# Fitting a nanobody to a site of helices and loops

How do you grip a surface that is part grease, part charge and part bare backbone? That is the problem posed by our target, a putative DNA-binding, helix-turn-helix domain protein from a viral metagenome. Its leucines and alanines offer nonpolar packing, its charged side chains offer salt bridges, and its loops expose peptide groups for hydrogen bonding.

Here is the target: MKVGRKIRSLRESAGIPVQQAAARSGISRQYWYMIEGDKRNPSIRTLDRMASALGLSVVDLIAEKVAR

And here is the starting nanobody: QVQLQESGGGLVQAGGSLRLSCAASGSGFRVLYMGWYRQAPGKEREFVAGINNFGDTNYADSVKGRFTISRDNAKNTVYLQMNSLKPEDTAVYYCAVRVLRYGSGGSPSISLYKYWGQGTQVTVSS

Computed backbone of the complex, before any changes:
Amino acid sequence: MKVGRKIRSLRESAGIPVQQAAARSGISRQYWYMIEGDKRNPSIRTLDRMASALGLSVVDLIAEKVAR
Amino acid sequence: QVQLQESGGGLVQAGGSLRLSCAASGSGFRVLYMGWYRQAPGKEREFVAGINNFGDTNYADSVKGRFTISRDNAKNTVYLQMNSLKPEDTAVYYCAVRVLRYGSGGSPSISLYKYWGQGTQVTVSS
């Protein structure tokens, strides 16, 4: 499942810099960037940490994004 | 859907203070980010201050140290405390919110939206 673009869109819309998101999730900035670029397939546990770092749930990360 | 109600603008002398508020109401959404922008006559709208869901703030350099943004998550309300006001702060101030909207019943379908308030005039006399 490719979720990187969605994660980036949600993080940017929430006004959260990668450094803060990475720190809150306990993963490195480089690993966060790789996931956003779909260069790594994160585990469900990693997705859960990333969602929590954005104040969201895993469902929010995988849900279909509709245009605004 | 999402309604924004702004208040707190007005006329104030230089050195004075004003407090702006903006309340977001409605259902089926989660606020991701709240902020204030301003537009002076003949100028483009510019960012003033923003606050995310974790309470982290960001300010334009021109207002740092004088303006403070805060939010009340229970009321979905953002505030802008404006101190040491200068004539250069004269503008229409707009509340902006970025929201995540959900489909009926918490569906996996979501949408990202940005909403603007109607604006409130702030006038600082010298």
């Amino acid at each position: 499942m490719k979720v990187g673009r969605k994660i980036r869109s949600l993080r940017e819309s929430a006004g959260i810099p990668v450094q803060q998101a990475a720190a809150r999730s306990g993963i490195s900035r480089q690993y966060w960037y790789m996931i956003e670029g779909d260069k790594r397939n994160p585990s469900i546990r990693t997705l859960d940490r990333m969602a929590s770092a954005l104040g969201l749930s895993v469902v929010d990360l995988i849900a279909e994004k509709v245009a605004r | 859907q999402v309604q924004l109600q702004e208040s707190g603008g007005g006329l104030v002398q230089a050195g004075g203070s004003l407090r702006l508020s903006c309340a977001a109401s409605g259902s089926g959404f989660r606020v991701l980010y709240m902020g204030w922008y301003r537009q002076a006559p003949g100028k483009e709208r510019e960012f003033v201050a923003g606050i995310n869901n974790f309470g982290d703030t960001n300010y334009a350099d021109s207002v740092k140290g004088r303006f403070t943004i805060s939010r009340d998550n229970a009321k979905n309300t953002v505030y802008l405390q404006m101190n040491s006001l200068k004539p250069e702060d004269t503008a229409v101030y707009y509340c902006a919110v970025r929201v995540l909207r959900y489909g009926s019943g918490g569906s996996p379908s979501i949408s990202l939206y940005k909403y603007w308030g109607q604006g409130t005039q702030v006038t600082v006399s010298s």

Every structure and outcome you will see is a prediction, with no measured affinity behind it. Numbering runs sequentially along each chain, not by an antibody scheme. Each step edits the nanobody and is judged against the current lead, the best design up to that point.

## L100->I

We begin in CDR3, where L100 packs against the target's L10. Introducing L100->I raises the predicted affinity, and this becomes the current lead. I100 keeps target L10 and adds L56, although binder I110 loses touch with target A63, and binder L112 with target S13. Moving the branch nearer the backbone may fit this nonpolar patch better.

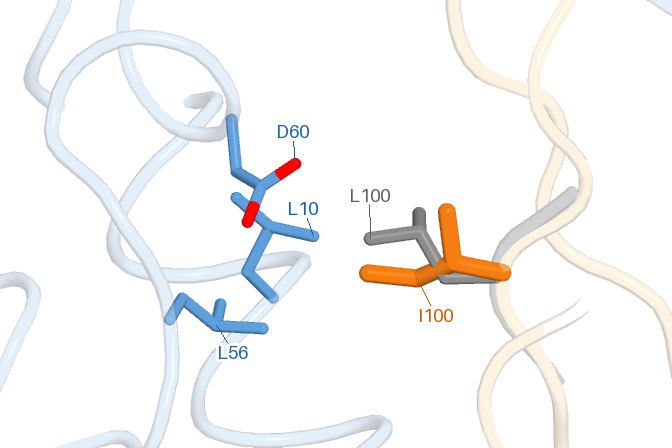
L100->I beside target L10, L56 and D60, with the old side chain gray, the new one orange and target residues blue. These views use one predicted model apiece and draw its polar contacts as dashes; a bond that most other predictions lack is treated as absent in the text.

## N52->D/F54->L

In CDR2, N52 hydrogen-bonds to the backbone of target G15, while F54 lies against target I16, R24, A53, L54 and G55. The way I see it, N52->D/F54->L is a large loss for predicted binding. No reliable bound arrangement emerges. Aspartate lacks the amide's hydrogen-bond donor and leucine covers less surface than a ring, but we cannot divide the blame.

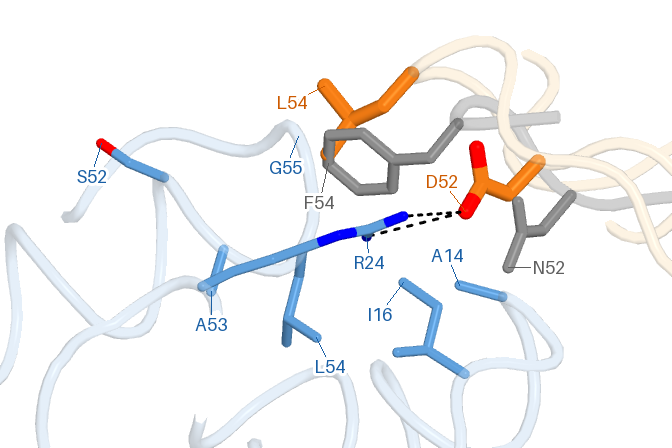
N52->D/F54->L with target A14, I16, R24 and S52 through G55.

## Y113->K

Back in CDR3, Y113 rests against the target's R68. Predicted binding after Y113->K is stronger, so we carry the edit forward. K113 rests against the same arginine. The contacts don't explain the gain, and two positive side chains are hardly natural partners.

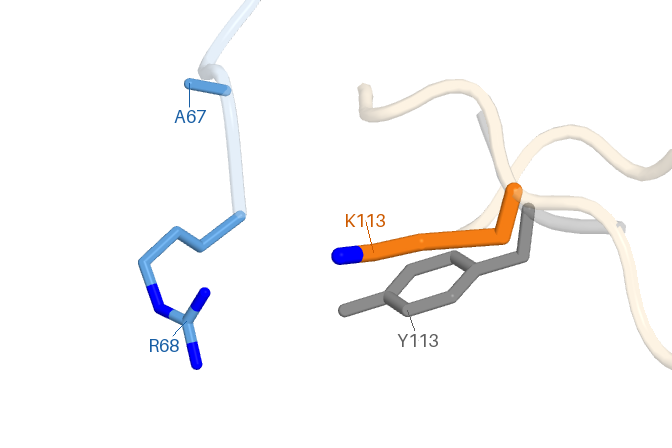
Y113->K near target A67 and R68.

## N52->R

Now N52, the partner of the target's G15 backbone, changes alone. Honestly, the N52->R mutant looks like a big predicted setback. Its placement on the target is uncertain. Arginine can donate hydrogen bonds, but is probably too long for a spot that a short amide reaches.

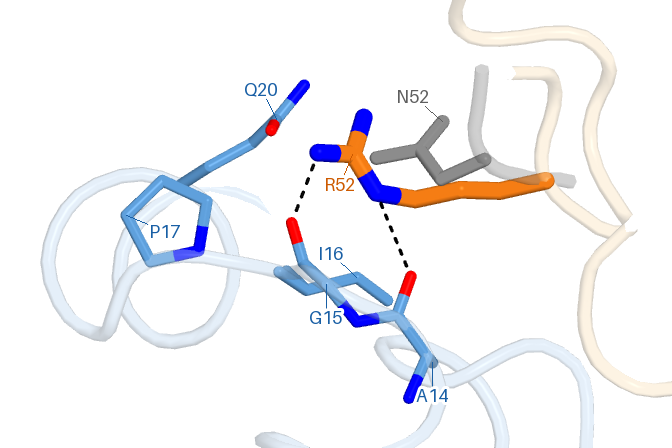
N52->R with target A14 through P17 and Q20.

## F54->N

Binder F54 spans the patch formed by target I16, R24 and A53 through G55. When it comes to F54->N, modelled binding gets much worse. There is no convincing complex to inspect. A small polar amide presumably cannot replace the ring's broad nonpolar face.

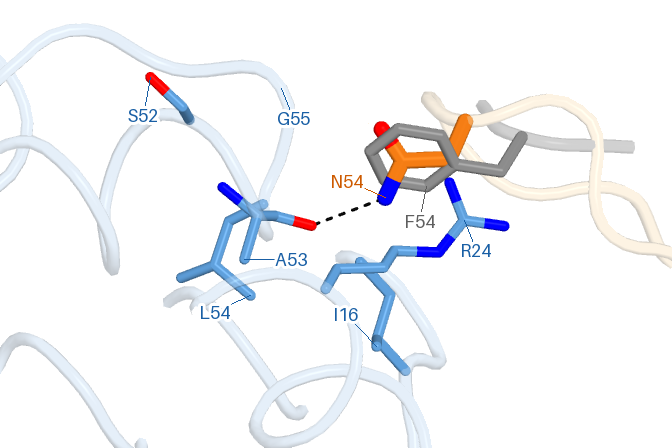
F54->N among target I16, R24 and S52 through G55.

## F54->E/R98->Y

Here F54, on that same patch, changes along with CDR3's R98, which hydrogen-bonds to the backbone of target E12 and touches S13. Introducing F54->E/R98->Y sharply lowers the expected affinity, and the docking becomes unreliable. Glutamate might pair with target R24, but it also brings charge to a greasy surface. The tyrosine's share is unknown.

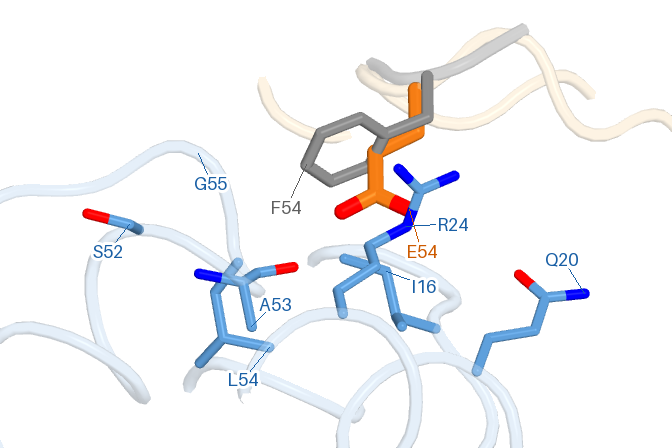
F54->E, with the variant laid onto the earlier design's pose, near target I16, Q20, R24 and S52 through G55.

## R30->S

Over in CDR1, R30 leans on target L56 and forms a salt bridge with D60. As I read the prediction, R30->S is a loss for binding. S30 makes no lasting contact, and binder Y102 and I110 lose their packing on target D60 and K65, respectively. Serine seems to lack both the reach and the charge for this job.

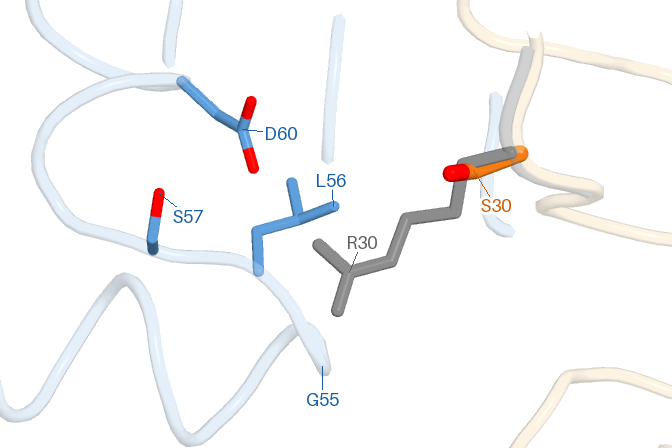
R30->S beside target G55, L56, S57 and D60.

## Y33->D

Y33, also in CDR1, covers target A14 and G15, where a helix gives way to a loop. Computed binding after Y33->D is far weaker, with no trustworthy pose. Those target residues offer a surface to lie on but no charge to pair with, which likely suits aspartate poorly.

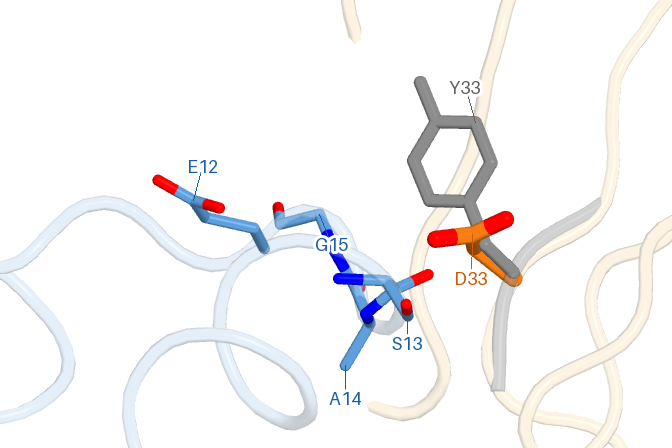
Y33->D, with the variant laid onto the earlier design's pose, near target E12 through G15.

## Y33->F/I100->P

This step pairs Y33, over target A14 and G15, with I100, against target L10 and L56. Frankly, the Y33->F/I100->P mutant looks like a major predicted decline. The nanobody finds no clear seat. Phenylalanine drops only a hydroxyl, whereas proline constrains the backbone, so I suspect a distorted CDR3, but this pair cannot settle it.

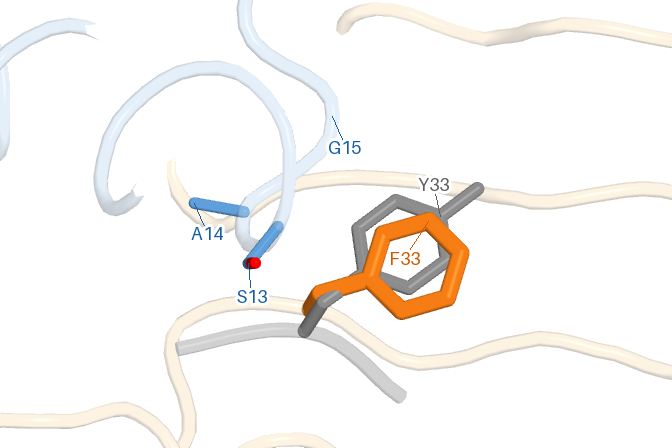
Y33->F next to target S13, A14 and G15.

## R30->T

We return to R30 and its contacts with target L56 and D60. With R30->T, predicted binding gets worse. Like serine, threonine fails to engage the target steadily, and the same packing by binder Y102 and I110 disappears. An extra methyl apparently does nothing to replace the salt bridge.

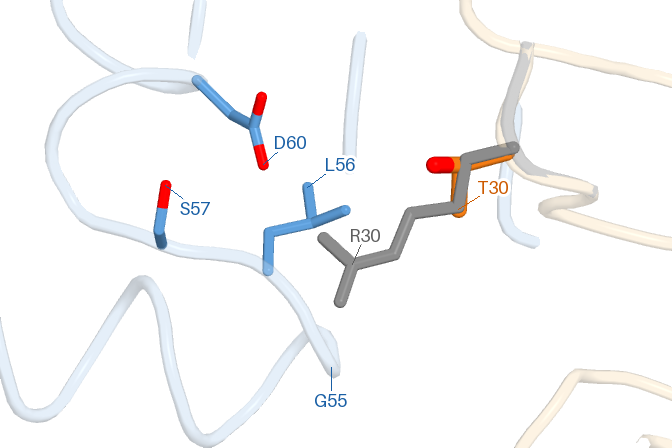
R30->T near target G55, L56, S57 and D60.

## P108->L/S109->N

In CDR3, P108 packs on target V59 and A63 and makes a backbone-to-backbone hydrogen bond with E64. Its neighbor S109 only grazes target A63, E64 and V66. Introducing P108->L/S109->N lowers the modelled affinity.

L108 keeps the hydrogen bond but loses the packing, while N109 settles against target V66. Binder L112 regains target S13, yet binder Y102 stops packing on target D60, and I110 and L112 both leave target K65. Perhaps proline helps shape this loop, though either edit could be responsible.

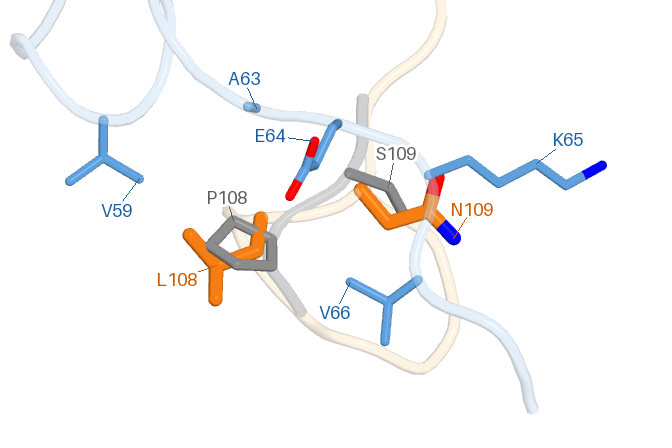
P108->L/S109->N alongside target V59 and A63 through V66.

## F54->S

Again we take F54, the ring against target I16, R24 and A53 through G55. To my eye, F54->S is a heavy loss for predicted binding. The complex is too uncertain to read. As with asparagine, a small polar group probably leaves the patch uncovered.

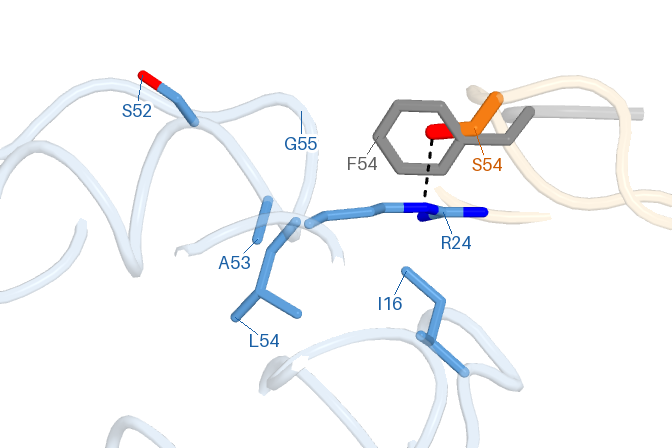
F54->S facing target I16, R24 and S52 through G55.

## F54->Q/P108->V

These edits involve both F54's patch around target I16 and P108's hold on target V59, A63 and E64. Expected binding after F54->Q/P108->V is much weaker.

Q54 touches target R24 and hydrogen-bonds to the A53 backbone, but gives up the remaining packing, and V108 merely brushes target E64. Binder N52, R98 and I110 lose their hydrogen bonds to target G15, E12 and E64, respectively. New packing by binder I110 on target D60 and L112 on target S13 evidently does not compensate. The interface seems to loosen at both edited sites.

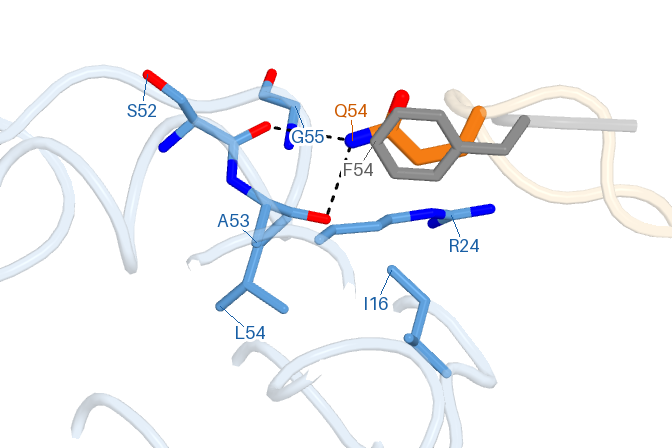
F54->Q against target I16, R24 and S52 through G55.

## R30->I

R30, lying on target L56 and paired with D60, now gives way to a hydrocarbon. Honestly, the R30->I mutant looks like a severe predicted setback, with no dependable pose. Like serine and threonine, isoleucine cannot make the salt bridge, though that doesn't explain why it fares worse than they do.

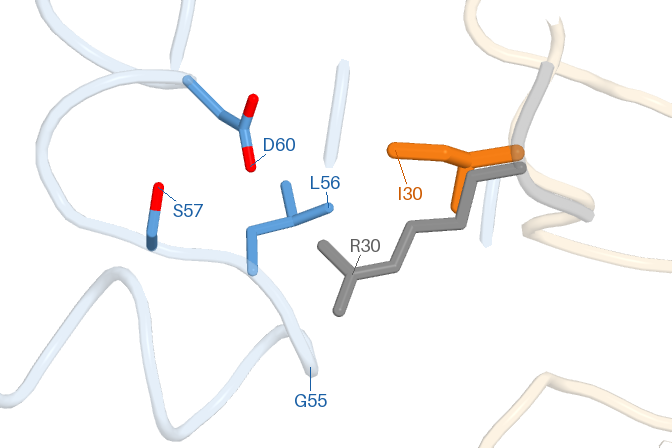
R30->I with target G55, L56, S57 and D60.

## N52->W

Consider N52 again, hydrogen-bonded to the target's G15 backbone. When it comes to N52->W, computed binding gets far worse. No well-defined complex forms. Tryptophan has a donor, but its bulk probably prevents the close approach that asparagine allows.

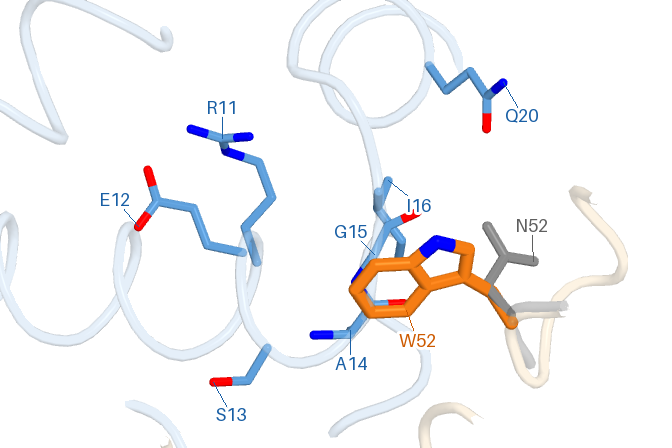
N52->W, with the variant laid onto the earlier design's pose, near target R11 through I16 and Q20.

## L32->K/N52->F

L32 in CDR1 packs on target S13 and A14, right beside N52's partner, G15. Introducing L32->K/N52->F greatly lowers the predicted affinity and leaves the placement in doubt. Lysine brings charge to an uncharged spot, and phenylalanine cannot make the amide's hydrogen bond. Either could be enough.

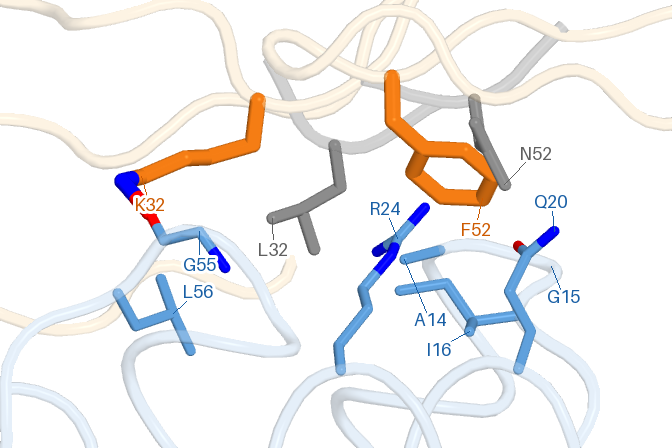
L32->K/N52->F with target A14, G15, I16, Q20, R24, G55 and L56.

## N53->I/R98->N

N53 in CDR2 has no consistent target contact, while R98 bonds to the backbone of target E12 and touches S13. The way I see it, N53->I/R98->N is a gain for predicted binding, and it becomes the current lead.

I53 packs on target G55, and N98 hydrogen-bonds to the backbone of target S13. Binder N52 picks up target I16, binder D56 picks up target Q20, and binder I100 shifts from target L10 and L56 to D60. Added nonpolar cover and a shorter hydrogen-bonding side chain may seat the nanobody more snugly, but neither edit can claim the credit alone.

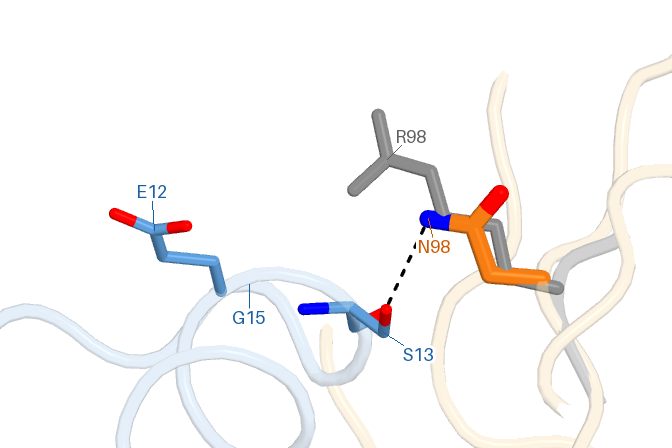
R98->N beside target E12, S13 and G15.

## Y33->N

In this new lead, Y33 still covers target A14 and G15. Modelled binding after Y33->N is far weaker. N33 retains only A14, and binder S111 loses its packing on target V66. Since aspartate and neutral asparagine both fare badly, the missing ring looks like the shared problem.

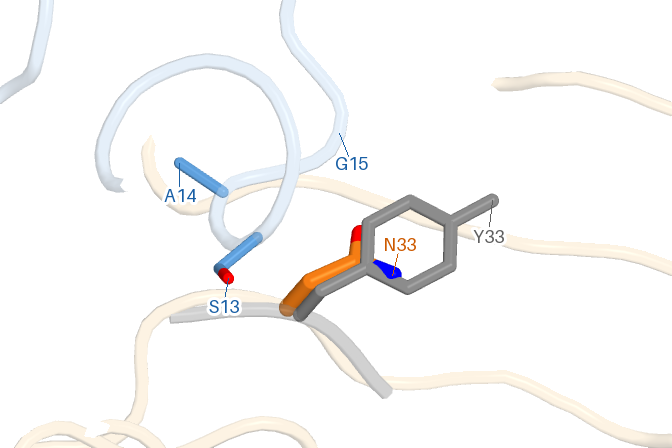
Y33->N near target S13, A14 and G15.

## N98->K

Binder N98 holds the backbone of target S13 through a hydrogen bond. Candidly, the N98->K mutant looks like a step backward in predicted binding. K98 touches S13 without that bond, and binder S111 comes away from target V66. Although target E12 is nearby, positive charge appears to matter less than a well-placed hydrogen bond.

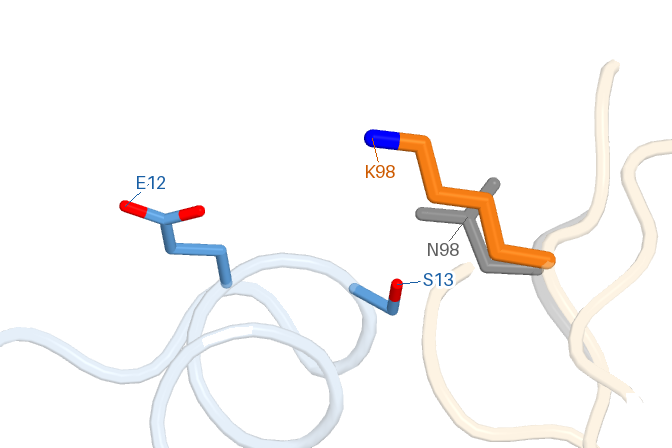
N98->K next to target E12 and S13.

## What this target wants

The best design overall carries N53->I/R98->N/L100->I/Y113->K. It is predicted to bind far better than the starting nanobody, although confidence in its interface is only moderate.

Its sequence is: QVQLQESGGGLVQAGGSLRLSCAASGSGFRVLYMGWYRQAPGKEREFVAGINIFGDTNYADSVKGRFTISRDNAKNTVYLQMNSLKPEDTAVYYCAVNVIRYGSGGSPSISLKKYWGQGTQVTVSS

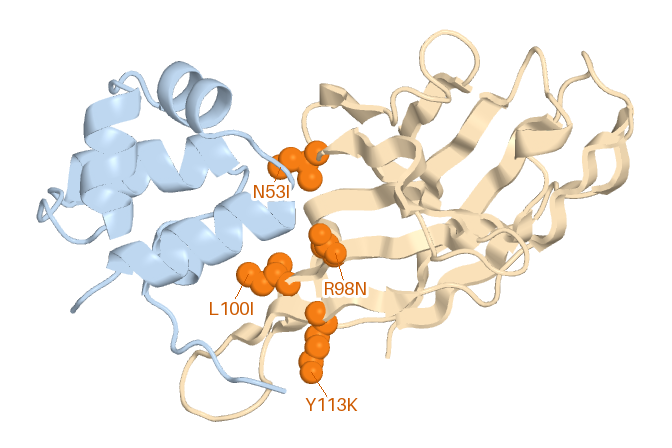
The whole final complex, with the target pale blue, the binder pale orange and side chains that differ from the start as orange spheres.

The predictions favor two aromatic rings on the binder: F54 on the patch of target I16, R24, A53 and L54, and Y33 over target A14 and G15. Between those target surfaces, they favor the compact amide of binder N52, bonded to the G15 backbone. At binder position 30 they favor arginine, long and positive enough to pair with target D60.

They also favor isoleucine over leucine at 100, asparagine over lysine at 98, and isoleucine at 53, tested only together with N98. Lysine at 113 is preferred for reasons the contacts leave open, since it has no steady contact in the final complex.

Other contacts are present in the model but never tested alone. Binder L32 and L112 supply nonpolar packing around target S13, binder D56 pairs with target R24, and binder Y102 hydrogen-bonds to target D60. Binder I110 pairs backbone to backbone with target E64 and V66, in a stretch of CDR3 where both designs replacing P108 fare worse.

What the predictions disfavor is swapping either ring for a small polar or acidic group, crowding position 52 with a large side chain, or trading R30 for a short neutral one.